# An antibody Fv against the probable Fe(2+)-trafficking protein

The starting design is an antibody Fv that sits mainly on two loops of its target, the probable Fe(2+)-trafficking protein. All structures and binding changes described here are computational predictions, not experimental observations.

Target sequence: MSRTVFCHYQQSDAEGLDFVPYPGELGQRIFAHIGKTAWQAWLAHQTMLINENRLSPRDPKHRAFLETELQKFLFERNADKPDGYVAPLGEE

Starting design: VH: QVQLVQSGAEVKKPGASVKVSCKAFGYTFTDYDMHWVRQAPGQGLEWVGWINRDGSSTNYAQKFQGRVTMTRDTSISTAYMELSRLRSDDTAVYYCARHDNLQPSLDIWGQGTMVTVSS VL: DIQMTQSPSSVSASVGDRVTIACRASESVYLYLNWYQQRPGKAPQLLIYAASKLHSGVPSRFSGSGSGTDFTLTINSLQPEDFATYYCQQDYSDESTFGGGTKLEIK

Here is the predicted structure of the unmutated complex.
Amino acid sequence: MSRTVFCHYQQSDAEGLDFVPYPGELGQRIFAHIGKTAWQAWLAHQTMLINENRLSPRDPKHRAFLETELQKFLFERNADKPDGYVAPLGEE
Amino acid sequence: QVQLVQSGAEVKKPGASVKVSCKAFGYTFTDYDMHWVRQAPGQGLEWVGWINRDGSSTNYAQKFQGRVTMTRDTSISTAYMELSRLRSDDTAVYYCARHDNLQPSLDIWGQGTMVTVSS
Amino acid sequence: DIQMTQSPSSVSASVGDRVTIACRASESVYLYLNWYQQRPGKAPQLLIYAASKLHSGVPSRFSGSGSGTDFTLTINSLQPEDFATYYCQQDYSDESTFGGGTKLEIK
Repeated sequence: MSRTVFCHYQQSDAEGLDFVPYPGELGQRIFAHIGKTAWQAWLAHQTMLINENRLSPRDPKHRAFLETELQKFLFERNADKPDGYVAPLGEE
Repeated sequence: QVQLVQSGAEVKKPGASVKVSCKAFGYTFTDYDMHWVRQAPGQGLEWVGWINRDGSSTNYAQKFQGRVTMTRDTSISTAYMELSRLRSDDTAVYYCARHDNLQPSLDIWGQGTMVTVSS
Repeated sequence: DIQMTQSPSSVSASVGDRVTIACRASESVYLYLNWYQQRPGKAPQLLIYAASKLHSGVPSRFSGSGSGTDFTLTINSLQPEDFATYYCQQDYSDESTFGGGTKLEIK
């Protein structure tokens, strides 16, 4: 039995997560507004950030960086984009 | 082959300090964090603390705060744990364990170093 | 810190049996739960990470499930080499903690 959410990343209805994937208010926001596929896309992006920036997620500064990037990736990339918009290559 | 090789067994008196070394082989040392875990005879596993991949950050379990120092020397791929003001209840096997930052877990363990504290 | 409670503390079983070991966290650790096997006289070895993901080289008879506070390790078709002590570990909080262990003995 799956739940449906309106995914803010995909801008469409999507299968929701089965449990809260992240702590705190941010975790509740993700659970309410981010689909399973979008969460998997974030996990792949996080792997790239860890590798490229040589992060240790238990380090408080690196955790804070990753949390900032999580919010940007899921909630700030795909709000309203103009028709035909294509993000420049190499843009964060 | 990937492995962690620890220094040999130590016998110490109460009040002394011990420094255990953990040398890494077969992988890029600075790609992984290092954790330390101890096991008293006949007991379970107890997390001691952690040092990040470049040594710039550490965190220790509260019961060891002020008595433990973790360091690493990247030029010889070696991590260290020093425990001071030893007590008889610090008698344990001390393990170093590599922490995978992509799949958060202790995926490679050293063979363990027995530290015996007795008078 | 987050307390991890394993049950049972010991279990006696026969080769070929299915064994289930429980681990409960005092507060949510989400999916940051790992399982380790320790054979007598040996260092622990990773079995399961992220609650359910099999570490490389671990036989498929091992499986993990759960999230939040309640987790389970299952061994299907127990083999002689599986008689060991099993530990869960939360890797969520700043101070990581292990369960008290479950000793699996041959019947």

Binder residues carry the prefix H: (heavy chain) or L: (light chain), and target residues carry none. Numbering is sequential along each chain.

Along one loop, H:T30, H:D31 and H:R53 gather around R54, H:D33 hydrogen-bonds to S56, and H:N101 rests against S56 and P57. Both chains meet at R58, which forms a salt bridge with L:D91 and lies against H:H35, H:W50 and H:H99. On the other loop, L:Y30, L:L31 and L:Y92 together cover F19, Y22 and P23. H:L102 reaches a helix at T47 and I50.

## L:Y30R

The L:Y30R mutant is predicted to bind more weakly than the starting design. The CDR-L1 tyrosine lies against Y22 and P23, whereas the arginine cannot be placed reliably. A flexible, charged side chain is probably a poor partner for these two rings.

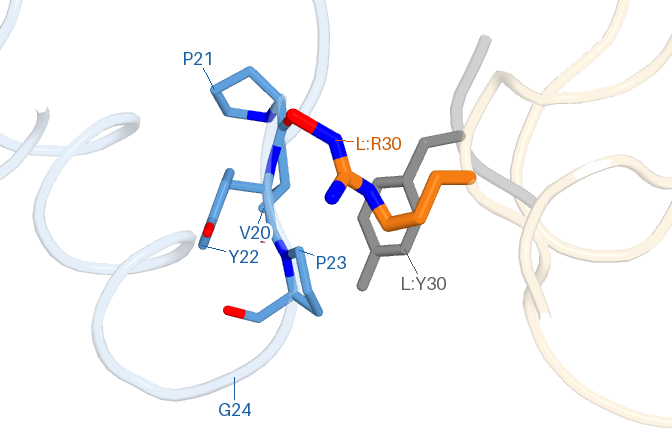
L:Y30R beside Y22 and P23, with the old side chain in gray, the new one in orange and target residues in blue. The close-ups each come from a single predicted structure, whose polar contacts are dashed; a bond that most other predictions lack is treated as absent in the text.

## L:Y30L

With L:Y30L, the Fv is predicted to bind more tightly than the starting design, and this mutant becomes the current lead. Leucine keeps the contacts with Y22 and P23 and adds V20. Its compact, branched shape may fit this largely nonpolar patch better than a flat ring does.

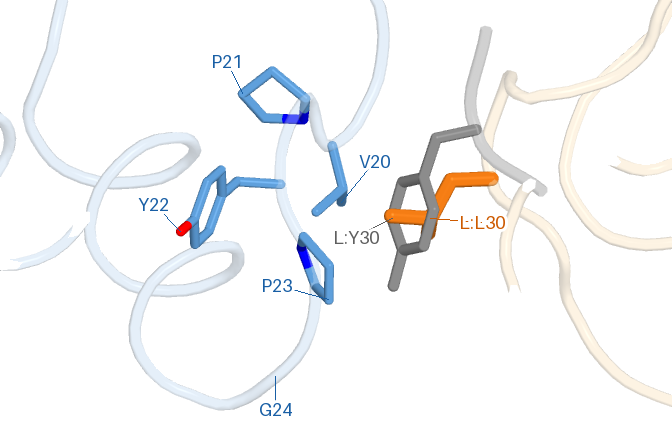
L:Y30L beside V20, Y22 and P23.

## L:Y92H

L:Y92H weakens predicted binding relative to the current lead and is dropped. Either ring at this CDR-L3 position rests on P23, but the mutant loses a contact between framework residue L:S67 and F19. The smaller, more polar histidine may offer proline a poorer stacking surface.

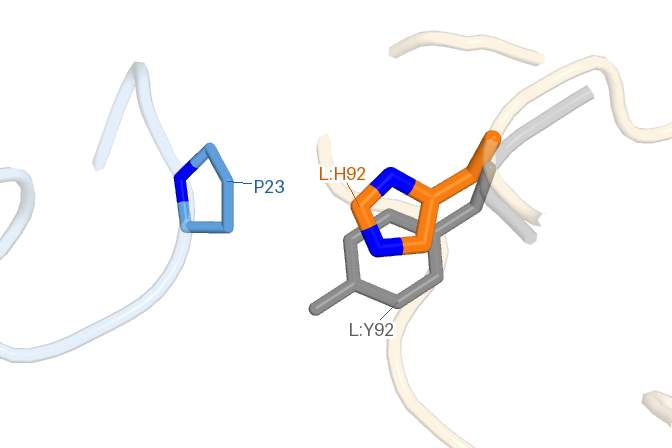
L:Y92H next to P23.

## H:H35Y

The H:H35Y mutant is expected to bind more weakly, so the CDR-H1 histidine stays. Tyrosine replaces packing against R58 with a hydrogen bond, and L:D91 gains a backbone hydrogen bond to the same arginine. The new bonds may not repay the lost packing, since polar groups must shed water to form them.

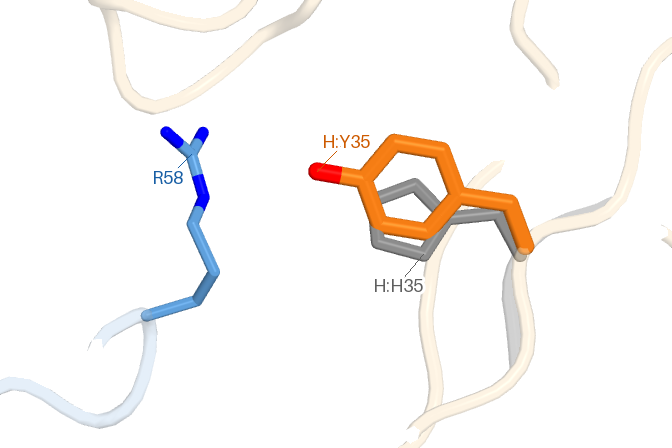
H:H35Y next to R58.

## H:S57R

Predicted binding is much weaker with H:S57R, which is discarded. The CDR-H2 serine only grazes D59 and P60, and the arginine has no well-defined position. A nearby aspartate does not guarantee a salt bridge, and the long side chain may be hard to accommodate here.

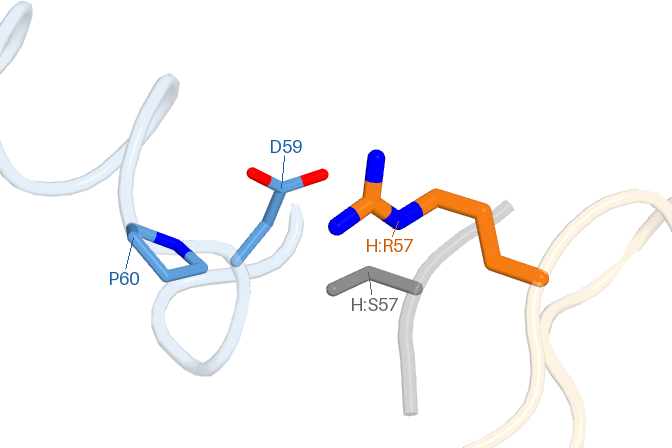
H:S57R near D59 and P60.

## H:H99Y

H:H99Y is predicted to tighten binding and joins L:Y30L in the current lead. Before the edit, this CDR-H3 histidine only brushes R58; tyrosine packs against it, although L:S93 loses its backbone hydrogen bond to that residue. The larger aromatic face plausibly suits the flat, positively charged end of arginine.

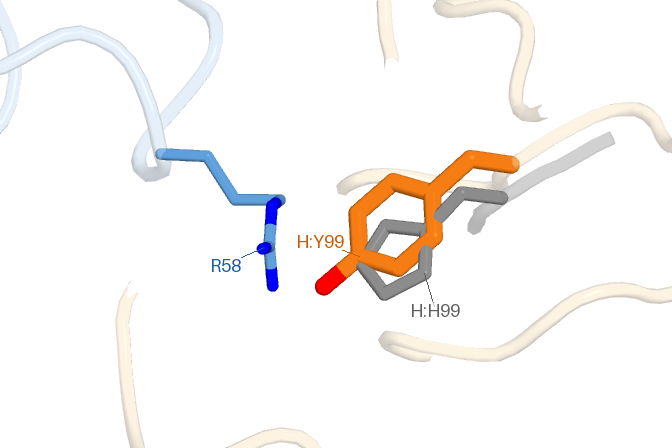
H:H99Y beside R58.

## H:R53I

The H:R53I mutant is predicted to bind more weakly and is not kept. The CDR-H2 arginine lies against R54, despite their like charges, and hydrogen-bonds to the backbone of L55. Isoleucine retains only the packing. Any relief from repulsion appears too small to replace what arginine supplies.

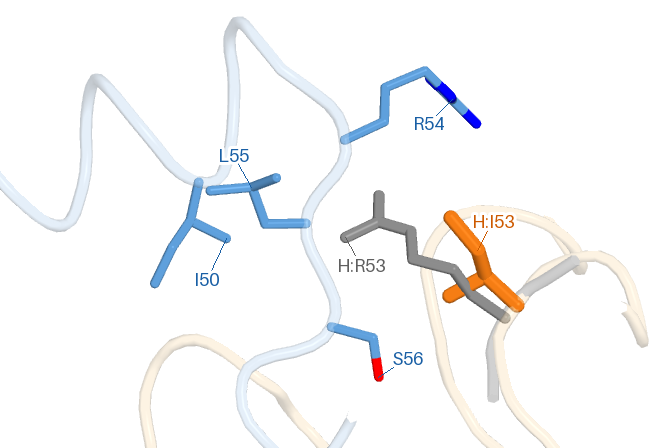
H:R53I with R54, L55 and S56.

## L:Y92W

Weaker binding is predicted for L:Y92W, leaving the current lead unchanged. Tryptophan still covers P23, and L:S93 regains its backbone hydrogen bond to R58, but L:L30 loses touch with V20. The bulkier ring may disturb the neighbouring light-chain packing.

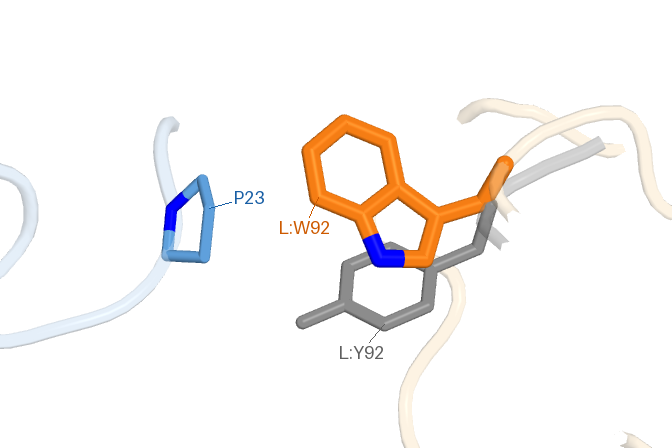
L:Y92W next to P23.

## H:R53K

The H:R53K mutant is predicted to bind far more weakly and is set aside. Lysine preserves the charge and the bond to the L55 backbone, but rests on S56 instead of R54, while H:N101 loses its own contact with S56. This suggests that the shape of arginine's guanidinium group matters beyond its charge.

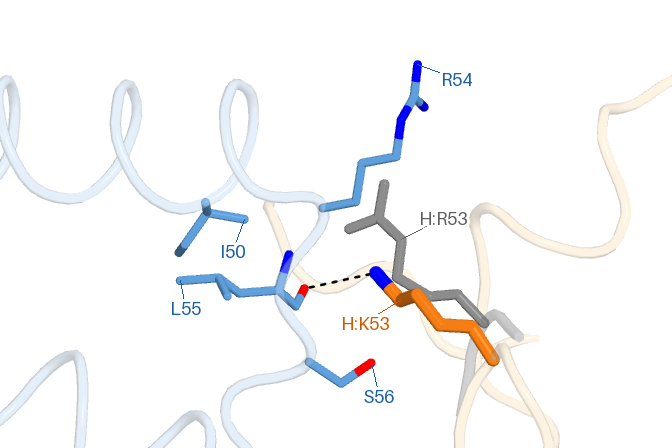
H:R53K with R54, L55 and S56.

## H:L102F

H:L102F lowers the computed affinity and is not carried forward. Both side chains reach from CDR-H3 to T47 and I50, but with phenylalanine the adjacent H:N101 no longer packs against S56. The ring may be too bulky to sit on the helix without shifting its own loop.

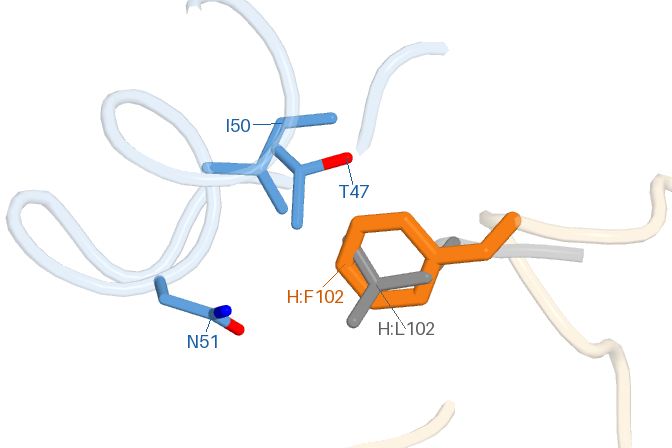
H:L102F facing T47, I50 and N51.

## L:Y32F

The L:Y32F mutant is predicted to bind about as tightly as the current lead, which is retained. The CDR-L1 tyrosine skims P21, Y22 and P23, and phenylalanine skims only P21. With contact this light, the hydroxyl seems to contribute little.

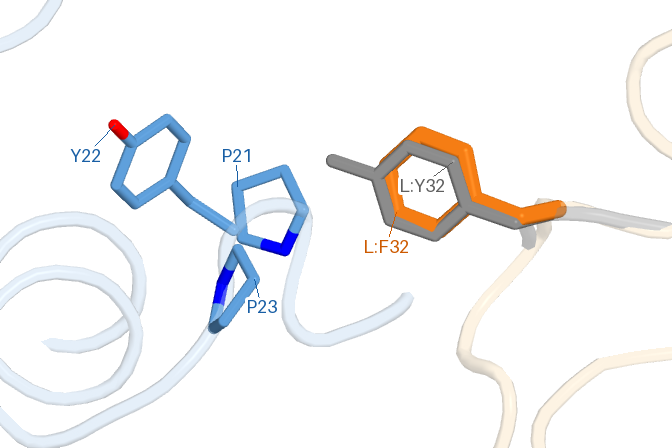
L:Y32F near P21, Y22 and P23.

## L:L30M

With L:L30M, modelled binding is weaker, and leucine stays. Methionine touches the same V20, Y22 and P23, so the contacts do not explain the difference. One possibility is that its unbranched chain gives up more freedom on binding.

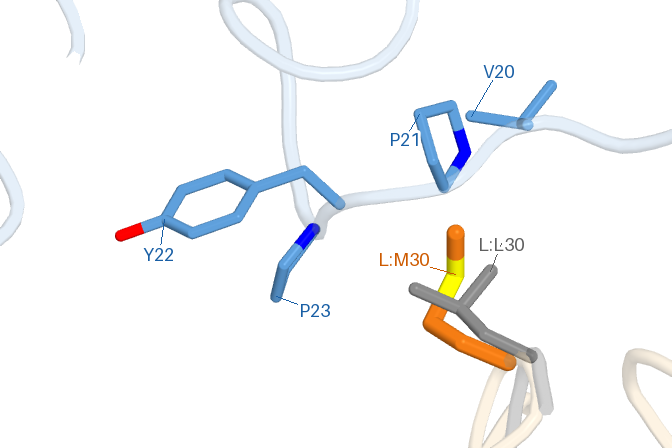
L:L30M beside V20, Y22 and P23.

## H:L102I

The H:L102I mutant is predicted to bind more tightly and becomes the current lead. Its partners remain T47 and I50, so no new contact accounts for the gain. Isoleucine branches closer to the backbone, which may steady the loop or match the helix surface more closely without adding bulk.

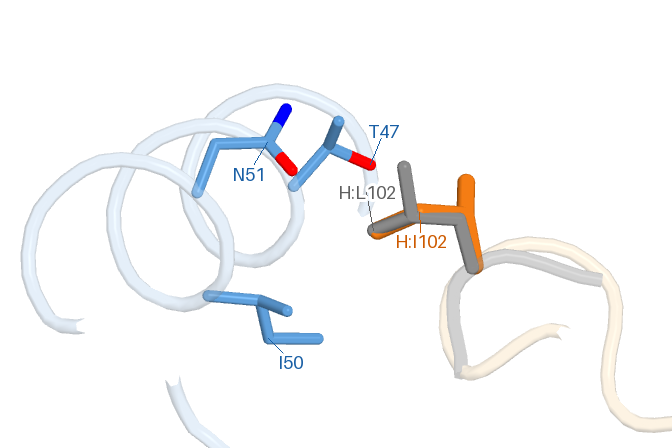
H:L102I facing T47, I50 and N51.

## H:N101I

H:N101I sharply weakens predicted binding and is rejected. In the current lead this CDR-H3 asparagine lies against P57, whereas the placement of isoleucine is uncertain. The site may need asparagine's polarity, or a backbone shape that isoleucine adopts poorly.

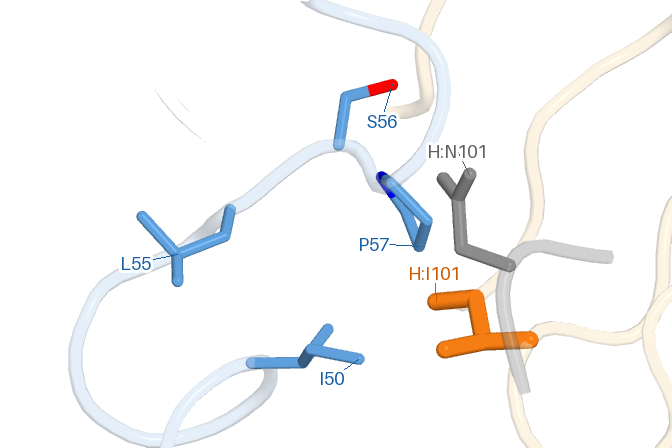
H:N101I near L55, S56 and P57.

## L:Y92W in the presence of H:I102

On the lead that now carries H:I102, L:Y92W is predicted to weaken binding greatly, and tyrosine again stays. As before, the P23 contact persists, L:S93 gains a backbone hydrogen bond to R58, and L:L30 loses V20. These contacts do not explain why the penalty is larger this time.

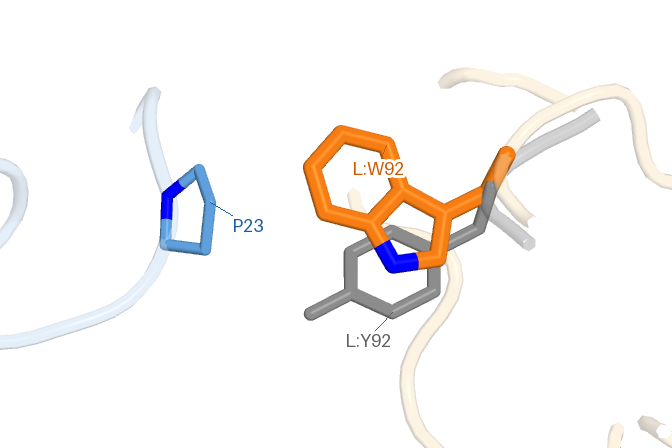
L:Y92W beside P23.

## H:R53D

Far weaker binding is predicted for H:R53D, so the current lead stands. Arginine's contacts with R54 and L55 give way to an aspartate whose position is unresolved. An acid might seem a natural partner for R54, but this one may be too short to reproduce arginine's interactions.

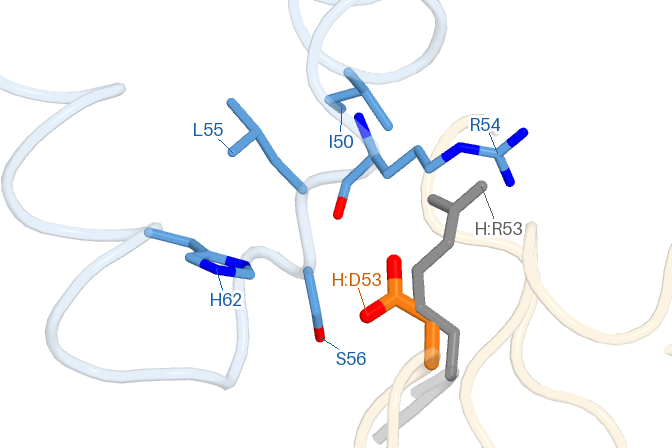
H:R53D with R54, L55, S56 and H62.

## H:R53Y

The H:R53Y mutant is expected to bind much more weakly and is dropped. Tyrosine lies against R54, S56 and the target's H62, and its hydrogen bond goes to the backbone of R54 instead of L55. Touching more residues apparently cannot substitute for arginine's particular geometry.

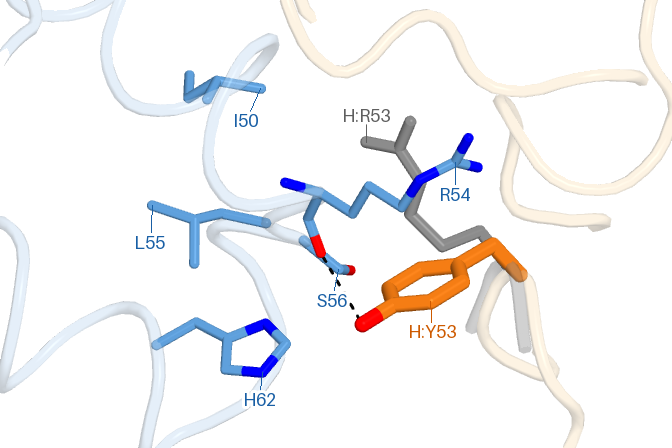
H:R53Y with R54, L55, S56 and H62.

## H:N52G

H:N52G leaves predicted binding essentially unchanged and is not adopted. The CDR-H2 asparagine hydrogen-bonds to D59, while glycine merely brushes S56. New packing of H:W50 against S56 and of H:S57 against D59 may offset the lost bond.

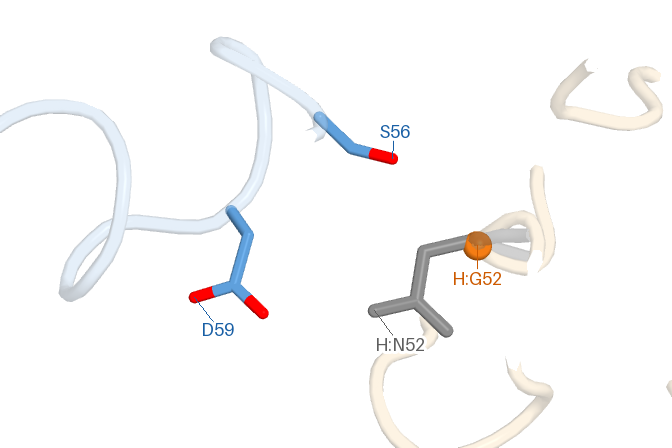
H:N52G near S56 and D59.

## The design with L:Y30L, H:H99Y and H:L102I

The best design of the series carries L:Y30L, H:H99Y and H:L102I. It is predicted to bind far more tightly than the starting design, and its interface is modelled with confidence.

Final design: VH: QVQLVQSGAEVKKPGASVKVSCKAFGYTFTDYDMHWVRQAPGQGLEWVGWINRDGSSTNYAQKFQGRVTMTRDTSISTAYMELSRLRSDDTAVYYCARYDNIQPSLDIWGQGTMVTVSS VL: DIQMTQSPSSVSASVGDRVTIACRASESVLLYLNWYQQRPGKAPQLLIYAASKLHSGVPSRFSGSGSGTDFTLTINSLQPEDFATYYCQQDYSDESTFGGGTKLEIK

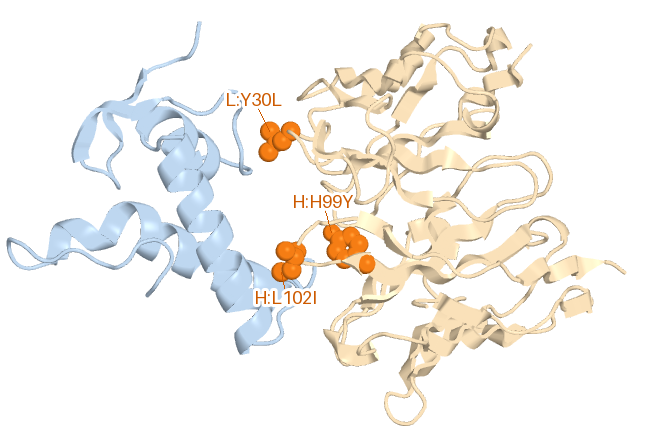
The whole final complex, with the target in pale blue, the binder in pale orange and side chains that differ from the start as orange spheres.

## What this target wants from a binder

The predictions favor a binder that surrounds the target's R54 and R58. At R58, this means an acid at L:91 and ring-bearing side chains nearby: histidine at H:35, tryptophan at H:50 and tyrosine at H:99. At R54, it means polar partners at H:30 and H:31, together with arginine at H:53, which outperforms isoleucine, lysine, aspartate and tyrosine despite its like charge. Between them, P57 is better served by asparagine than by isoleucine at H:101.

On the less polar surfaces, the predictions favor medium-sized, branched side chains: leucine at L:30 against F19, V20, Y22 and P23, and isoleucine at H:102 against T47 and I50. Tyrosine is the preferred ring at L:92, over P23. Phenylalanine at L:32 and glycine at H:52 are tolerated without benefit.

The changes to avoid are arginine at L:30 or H:57, methionine at L:30, and larger aromatic side chains at H:35, H:102 or L:92. Across these models, a fitting shape appears to be a better guide than an opposite charge or an added hydrogen bond.